The surface to be bound here was awkward because it was mixed. Lysines and arginines sat beside glutamates and aspartates, so a charge that suited one neighbor could offend the next. Between them lay a modest greasy patch of methionine, leucine, isoleucine and valine, which offered burial only to side chains of the right size. A binder had to match the charges locally and still fill that patch.

The target was a phage-related protein, possibly one domain of a longer chain. The binder was an antibody Fv, with its heavy chain written HC and its light chain LC, and each chain was numbered sequentially from its first residue. Structures and binding outcomes alike came out of a model; none was measured.

Target sequence: MKESLIQKKILDFLKKRGCYAVKVIAANESGTPDILACCNGKFVGIEVKAGRNKPTKLQMHKLEKIKEAAGISMVAYSVEDVEKMLEDDNG
Starting binder, HC and LC: VH: QVHLVQSGAEVKKPGASVKVSCKASGYTVTYYSIHWVRQAPGQRLEWMGWIGSFRGRTRYSQKFQDRVTITRDTSASTAYMELSSLRSEDTAVYYCALGDFATGTPDLDIWGQGTMVTVSS VL: DIVMTQSPDSLAVSLGERATINCKSSQNVLRKSNGADQLAWYQQKPGQPPKLLFYWADDRVSGVPDRFSGSGSGTDFTLTISSLQAEDVAVYYCHQDLSSPPTFGGGTKVEIK

Backbone model:
Amino acid sequence: MKESLIQKKILDFLKKRGCYAVKVIAANESGTPDILACCNGKFVGIEVKAGRNKPTKLQMHKLEKIKEAAGISMVAYSVEDVEKMLEDDNG
Amino acid sequence: QVHLVQSGAEVKKPGASVKVSCKASGYTVTYYSIHWVRQAPGQRLEWMGWIGSFRGRTRYSQKFQDRVTITRDTSASTAYMELSSLRSEDTAVYYCALGDFATGTPDLDIWGQGTMVTVSS
Amino acid sequence: DIVMTQSPDSLAVSLGERATINCKSSQNVLRKSNGADQLAWYQQKPGQPPKLLFYWADDRVSGVPDRFSGSGSGTDFTLTISSLQAEDVAVYYCHQDLSSPPTFGGGTKVEIK
């Protein structure tokens, strides 16, 4: 599945759940997560990957900065990954 | 660096309960899901359950569902696992571990040092 | 539950020789959404927590020596140590997290012959 389709599915899931969610198309900092959202008052950053692609060190660093600021951040390969992170999953 | 520090060893009698703590240092315990895994002497690792980072929802292995409770205290940056109605076969080392994406990998990459619980009559 | 079966239970290998550890799952552990086998390898030394070596069957964790390799797919997986070193003496576990509960193999104890 292409990364762009995975991103779209994640965005649709987040919006259906009642989050305010946007795809980041431009930012002034490298490694900014692909999706930013506000869910239940929490800042959420999601780096989306397809197949077996891995986040870069810079991308992981940016996700950690979100956590340091008391946000939620994750690497996601599917909508199921996002659901597991946000709601507890069967594995 | 992120570290998980667990409470000390415990000796319990059958029928008692034990509550093991897992303190996160270097971040808040709510940033990642926390798994609990045990290992009886000479035996394989056995997953017990999980608490999620976002809502704090818990999920338990069917084997332990009636006896295990996983909680967290955000102000203390600590997760807990309580196992009740202890039996001698519950003698094991109990580990906490960080869940998915804590280090950018899809598996358990950061573990506590383990807590030995001995159940003897 | 997905049952993970390792063989052999124990293995004695001379220093510098190859150690081969097999893991078989009772069900396919391929996650269709990402095309990756949800299979990990852990190393555990006495008195220590498990250390993750590989995920997705053959993806090496940073810092794991090149003499370790993971291979296999579907239900049959292998961890290979191409030239055993003294520090590789440990118990090795395979692990699946395709379906809940995540389950571990019975372990393979690797010793110096």

In the starting model, HC Phe54 in CDR-H2 filled the greasy patch near target Cys39, Lys42, Ile72 and Leu86, while HC Phe101 in CDR-H3 lay against Val75 and Tyr77. On the light chain, Asp58 and Asp59 formed salt bridges with target Arg52, Asp59 also paired with Lys54, and Arg31 paired with Asp81. This design was the first current lead.

Trial 1 tested LC S33D, in CDR-L1. The predicted outcome of S33D was a gain in binding to the target, and it became the current lead. Ser33 had made only slight contact with target Tyr77 and Ser78. Asp33 hydrogen-bonded to Ser78 and lay against it, although target Asp81, also negative, was close. The new polar contact probably outweighed that repulsion.

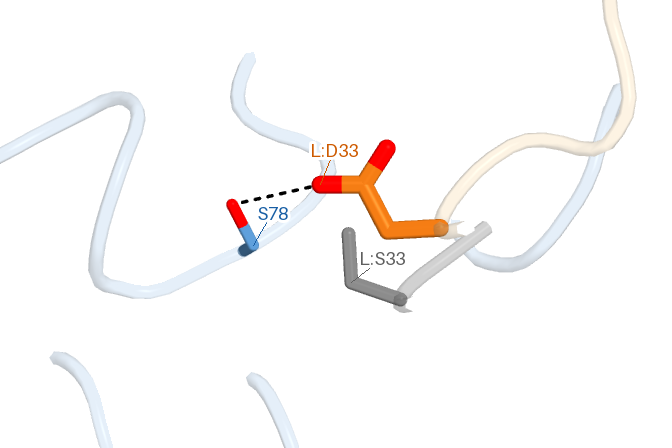
LC S33D, with the old side chain in gray, the new one in orange and target Ser78 in blue. Each close-up shows one of several predicted models, with close polar atoms joined by dashes; the discussion ignores those that don't recur across predictions.

Trial 2 paired HC G104Q, in CDR-H3, with LC S100T, in CDR-L3. There was reason to expect, from the model, that the pair made binding neither stronger nor weaker, and the current lead stayed. Gly104 had only grazed the target; Gln104 lay against Val75 and Tyr77. Thr100 gained a side-chain hydrogen bond to the backbone of target Asn90, where Ser100 had scarcely met Gly91. The contacts did not explain why these additions brought no predicted benefit.

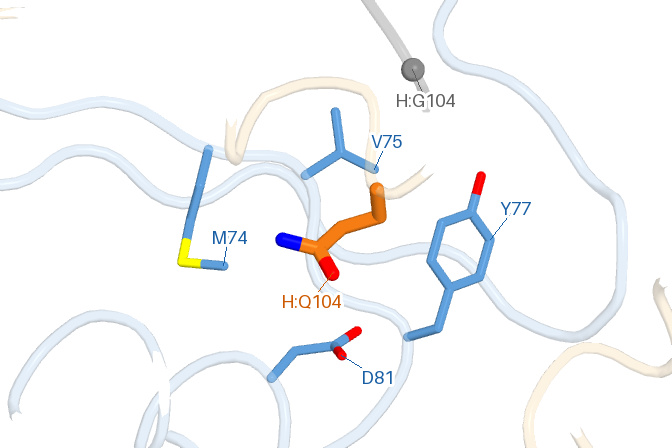
HC G104Q, with the old binder laid onto the new pose and target Met74, Val75, Tyr77 and Asp81 drawn.

Trial 3 tested LC R31D, in CDR-L1. The R31D variant was a drop: it was predicted to bind the target worse, and it was not carried forward. Arg31 had held a salt bridge with target Asp81. Asp31 kept no lasting contact, and LC Trp56 also lost its contact with Lys54. Placing a negative charge where a positive one had faced an aspartate likely cost binding.

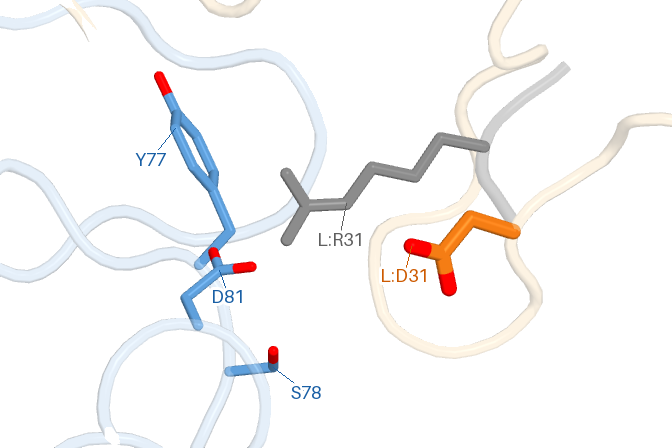
LC R31D, with target Tyr77, Ser78 and Asp81 drawn.

Trial 4 tested HC Y31D, in CDR-H1. Mutant: HC Y31D; predicted classification: affinity-neutral. The current lead was unchanged. Tyr31 had made a backbone hydrogen bond to target Lys67 and rested its ring on Ala70. Asp31 gave up both and touched Ile72 instead. The contacts alone, with two lost and one greasy neighbor gained by an acid, would not have foretold an even result.

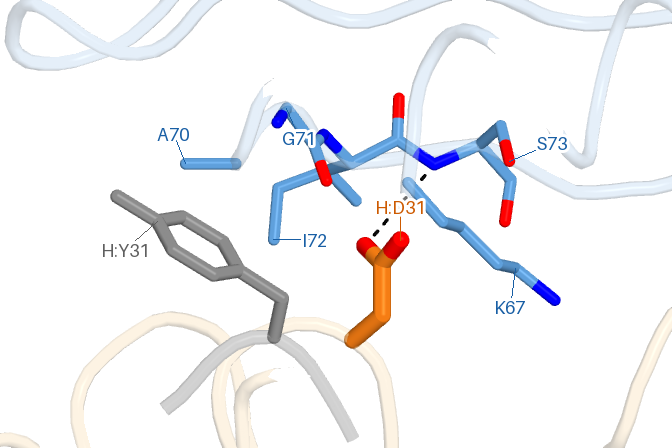
HC Y31D, with target Lys67, Ala70, Gly71, Ile72 and Ser73 drawn.

Trial 5 joined HC R57A, in CDR-H2, to LC N34S, in CDR-L1. Next to the current lead, this variant was predicted to bind the target equally well, so nothing was carried forward. Arg57 had used its side chain to hydrogen-bond the backbone of target Glu87 and its own backbone to bond Asp88. Ala57 still made a backbone hydrogen bond, now to Glu87. Asn34 had shared a backbone-to-backbone hydrogen bond with Arg52 and touched Tyr77; Ser34 kept only faint contact with Gly51 and Arg52. HC Phe54 gained contact with Glu87, which may have offset part of the loss.

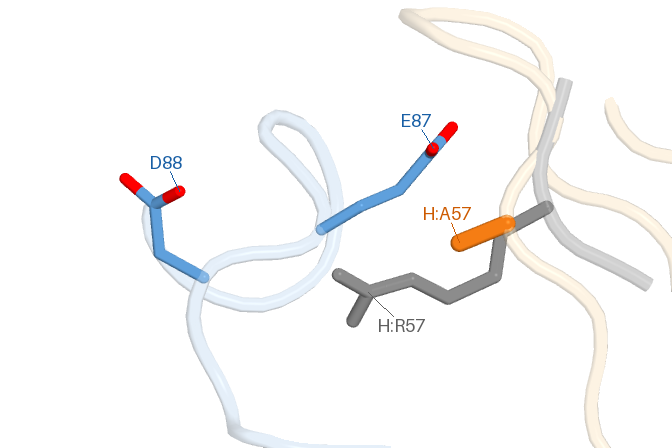
HC R57A, with target Glu87 and Asp88 drawn.

Trial 6 combined HC Y31S, in CDR-H1, with LC S100T, in CDR-L3. Adding the two mutations should, by the model's prediction, have made binding tighter, and both entered the current lead. Ser31 kept the backbone hydrogen bond to target Lys67 that Tyr31 had made, and its side chain added hydrogen bonds to the backbones of Lys67 and Gly71. Nearby, HC Tyr27 reached Glu64 and HC Thr28 reached Ala70. Thr100 held no lasting contact this time. A small polar side chain at position 31 probably suited the exposed backbone there, but the mutations were not separated.

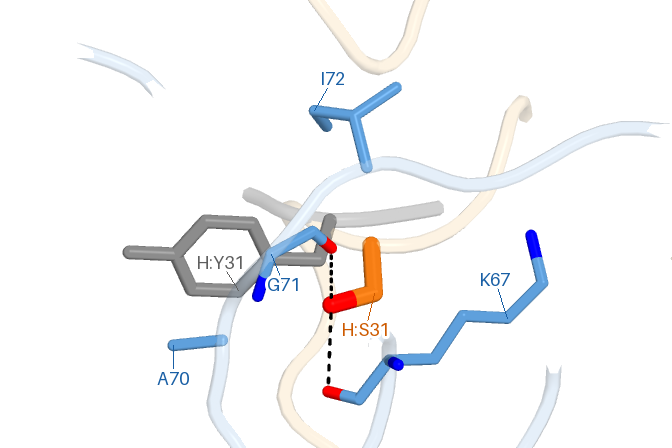
HC Y31S, with target Lys67, Ala70, Gly71 and Ile72 drawn.

Trial 7 combined HC Y32D, in CDR-H1, with HC G52A, in CDR-H2. The predicted outcome of this pair was a loss of binding to the target, and the current lead stood. Tyr32 had laid its ring on target Lys67; Asp32 replaced that with a salt bridge to the same lysine. Ala52 gained contact with Glu87. However, HC Ser31 lost two of its hydrogen bonds, to Lys67 and to the backbone of Gly71, and HC Thr28 left Ala70. The new salt bridge apparently did not repay those losses, though the share of each mutation was unknown.

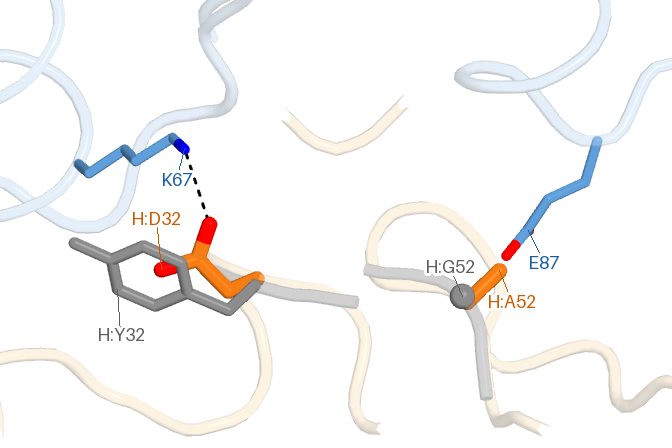
HC Y32D and G52A, with target Lys67 and Glu87 drawn.

Trial 8 combined HC F54I, in CDR-H2, with LC G35P, in CDR-L1. There was reason to expect, from the prediction, that the pair made binding weaker, and neither was kept. Phe54 had spanned target Cys39, Asn40, Lys42, Met85 and Leu86. Ile54 kept the last two and gained Ile72, but lost the other three. Position 35 met Arg52 only faintly before and after. The smaller side chain probably filled the patch less fully, although G35P could have contributed.

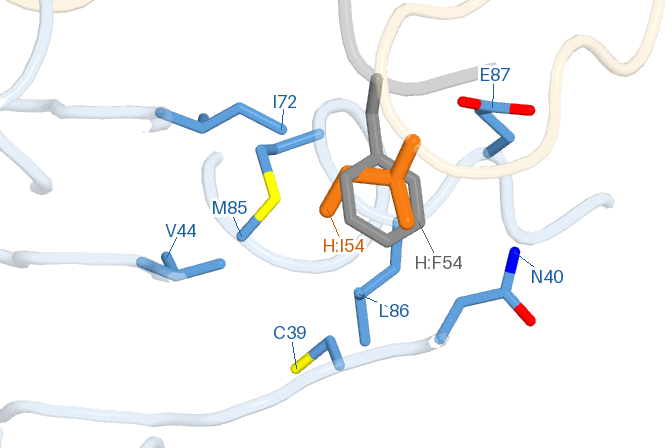
HC F54I, with target Cys39, Asn40, Val44, Ile72, Met85, Leu86 and Glu87 drawn.

Trial 9 tested HC Y27W, in CDR-H1. The Y27W variant was no gain, no loss in predicted binding, and the current lead stayed. Tyr27 had hydrogen-bonded to target Glu64 and lain against Glu64, Lys67 and Glu68. Trp27 retained only a light touch on Glu68. The contacts did not explain how so much could go at no predicted cost, unless Tyr27 had contributed little.

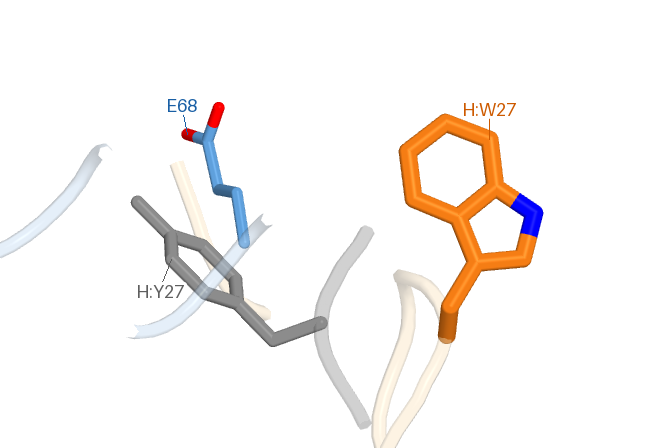
HC Y27W, with the old binder laid onto the new pose and target Glu68 drawn.

Trial 10 tested HC F54L, in CDR-H2. Mutant: HC F54L; predicted classification: affinity-neutral. The current lead kept Phe54. Leu54 still covered target Cys39, Asn40, Lys42, Met85 and Leu86, and added Ile72. Its backbone hydrogen bond moved from Lys42 to Glu87. Leucine was probably greasy and long enough to stand in for the ring.

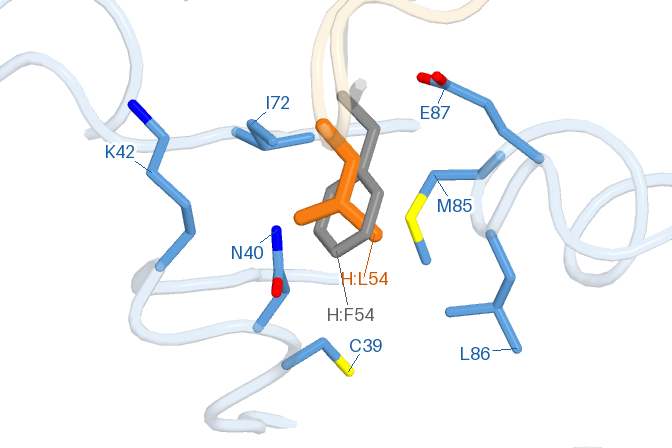
HC F54L, with target Cys39, Asn40, Lys42, Ile72, Met85, Leu86 and Glu87 drawn.

Trial 11 combined HC Y32F, in CDR-H1, with HC A102T, in CDR-H3. Next to the current lead, this variant was predicted to bind the target better, and both mutations were carried forward. Phe32 kept its ring on target Lys67, as Tyr32 had. Ala102 had made no lasting contact, whereas Thr102 lay against Leu63, Glu64 and Lys67, and HC Asp100 gained a salt bridge with Lys67. The added contact from Thr102 was the likelier source of the gain, but the two were not tested apart.

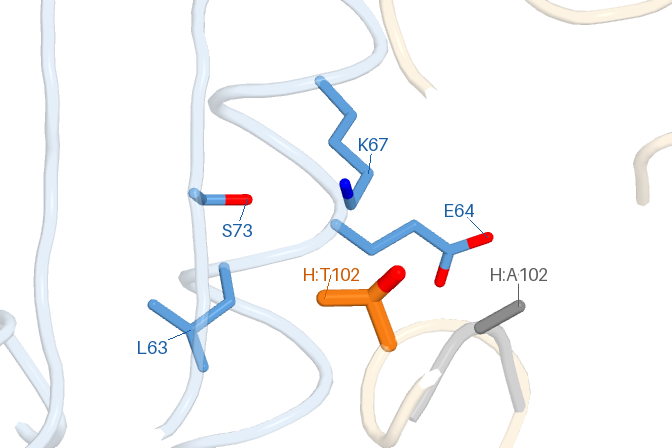
HC A102T, with target Leu63, Glu64, Lys67 and Ser73 drawn.

Trial 12 combined HC F32D, in CDR-H1, with HC F101Y, in CDR-H3. Adding the pair should, as modelled, have made binding weaker, and the current lead held. Asp32 again exchanged ring contact with target Lys67 for a salt bridge. Phe101 had sat against Pro55, Met60 and Val75; Tyr101 touched Met74 and shared a backbone-to-backbone hydrogen bond with Val75. The loss of greasy contact probably mattered, but blame could not be divided.

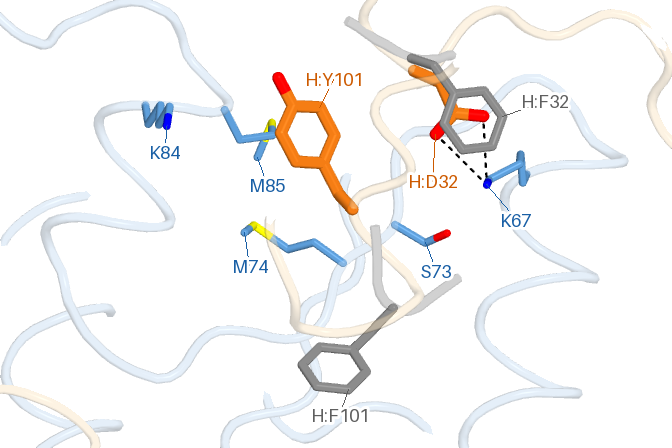
HC F101Y and F32D, with the old binder laid onto the new pose and target Lys67, Ser73, Met74, Lys84 and Met85 drawn.

Trial 13 combined HC F101V, in CDR-H3, with LC N34W, in CDR-L1. The predicted outcome was a large loss of binding to the target, and neither mutation was kept. Val101 retained only a faint touch on target Met60, losing Pro55 and Val75. Trp34 still met Tyr77 but lost the backbone hydrogen bond to Arg52, and LC Tyr55 came away from Lys54. Valine was probably too small to replace the phenylalanine, while the bulky tryptophan may have added harm of its own.

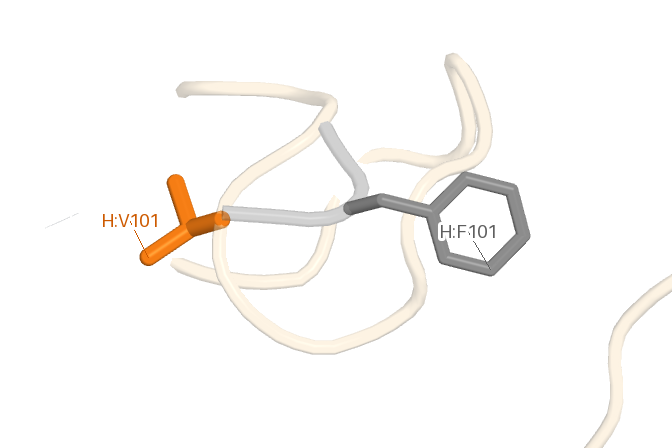
HC F101V, with the old binder laid onto the new pose and no target residue close enough to be drawn.

Trial 14 tested HC F54V, in CDR-H2. There was reason to expect, from the model, that F54V made binding to the target weaker, so Phe54 remained. Val54 kept target Met85 and Leu86 and gained Ile72, but lost Cys39, Asn40 and Lys42, the same three that Ile54 had lost and Leu54 had kept. Valine was probably too short to cover the patch.

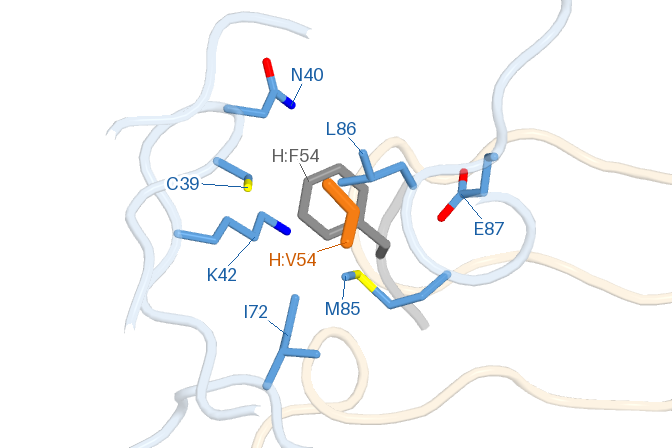
HC F54V, with target Cys39, Asn40, Lys42, Ile72, Met85, Leu86 and Glu87 drawn.

Trial 15 combined HC R57P, in CDR-H2, with HC T102Y, in CDR-H3. This variant was a drop, predicted to bind the target worse, and the current lead stayed. Arg57 had by then only skimmed target Glu87 and Asn90, and Pro57 lay against Glu87. Tyr102 lost the contacts of Thr102 with Leu63, Glu64 and Lys67, and HC Ser31 lost its hydrogen bonds to Lys67. The larger tyrosine probably fitted poorly, but R57P was not cleared.

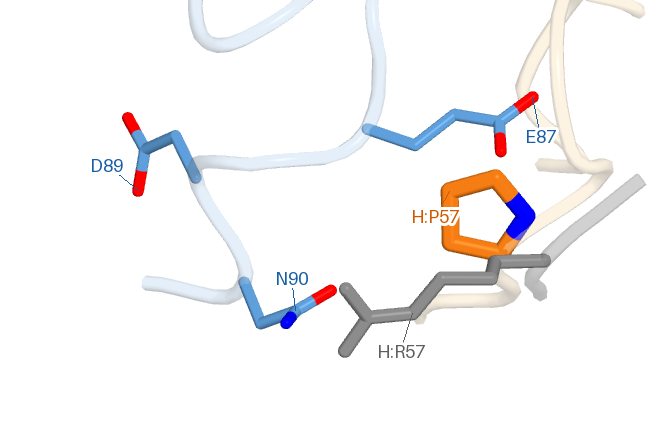
HC R57P, with target Glu87, Asp89 and Asn90 drawn.

Trial 16 tested HC R57K, in CDR-H2. Mutant: HC R57K; predicted classification: affinity-neutral. The current lead was unchanged. Lys57 lay against target Glu87, made a backbone hydrogen bond to it and hydrogen-bonded to Asn90, more than Arg57 had managed. The positive charge was conserved, which may be why little changed.

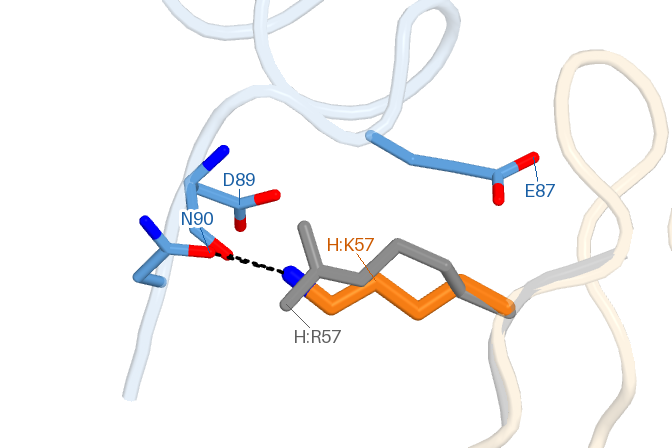
HC R57K, with target Glu87, Asp89 and Asn90 drawn.

Trial 17 combined HC F32Y, in CDR-H1, with LC R31N, in CDR-L1. Next to the current lead, this variant was predicted to bind the target equally well, and it was not carried forward. Tyr32 kept its ring on target Lys67. Asn31 lost the salt bridge with Asp81, but, being neutral, did not set like charges together as Asp31 had. HC Arg57 also gained a salt bridge with Asp89, which may have compensated.

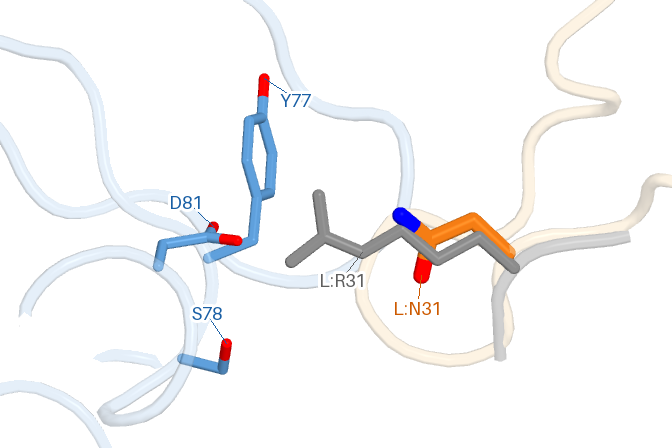
LC R31N, with target Tyr77, Ser78 and Asp81 drawn.

The overall best was therefore the lead from trial 11, which carried HC Y31S, Y32F and A102T with LC S33D and S100T. Its predicted gain over the starting design was large.

Final binder, HC and LC: VH: QVHLVQSGAEVKKPGASVKVSCKASGYTVTSFSIHWVRQAPGQRLEWMGWIGSFRGRTRYSQKFQDRVTITRDTSASTAYMELSSLRSEDTAVYYCALGDFTTGTPDLDIWGQGTMVTVSS VL: DIVMTQSPDSLAVSLGERATINCKSSQNVLRKDNGADQLAWYQQKPGQPPKLLFYWADDRVSGVPDRFSGSGSGTDFTLTISSLQAEDVAVYYCHQDLSTPPTFGGGTKVEIK

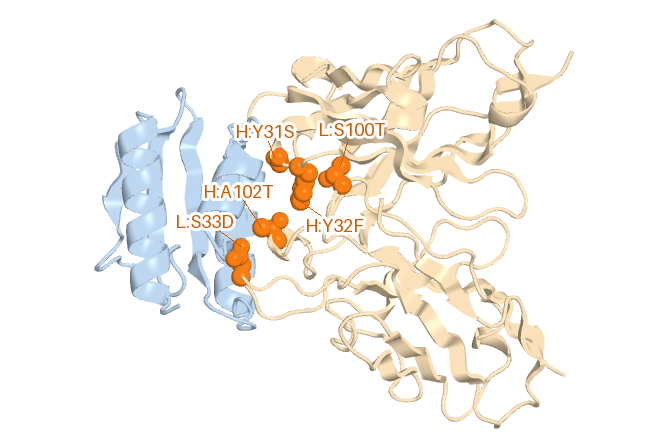
The whole final complex, with the target in pale blue, the binder in pale orange and the side chains that differ from the start as orange spheres.

Taken together, the predictions favored a binder that filled the greasy patch first. HC position 54 needed a long, greasy side chain: phenylalanine and leucine served equally, valine fell short, and isoleucine did too, though alongside another mutation. HC position 101 appeared to need phenylalanine, since both replacements came in losing pairs. HC position 32 favored an aromatic ring over Lys67, with or without the hydroxyl; aspartate lost both times, each time in company, despite its salt bridge. At HC position 102, threonine appeared in a winning pair and tyrosine in a losing one, which hinted at a modest side chain.

Around the edges, polarity and charge mattered locally. Serine looked favorable at HC position 31, and aspartate at LC position 33 was a gain on its own. LC position 31, facing Asp81, was best kept free of negative charge; arginine paired with it, and asparagine seemed tolerable. LC Asp58 and Asp59 kept their salt bridges with Arg52 and Lys54 in the final model, but were never varied, so their worth remained untested. HC position 57 was forgiving of lysine and probably alanine, and HC position 27 accepted tryptophan. What to avoid was a shortened side chain in the patch, an acid beside target acids, and the assumption that a new salt bridge would repay lost ring contact.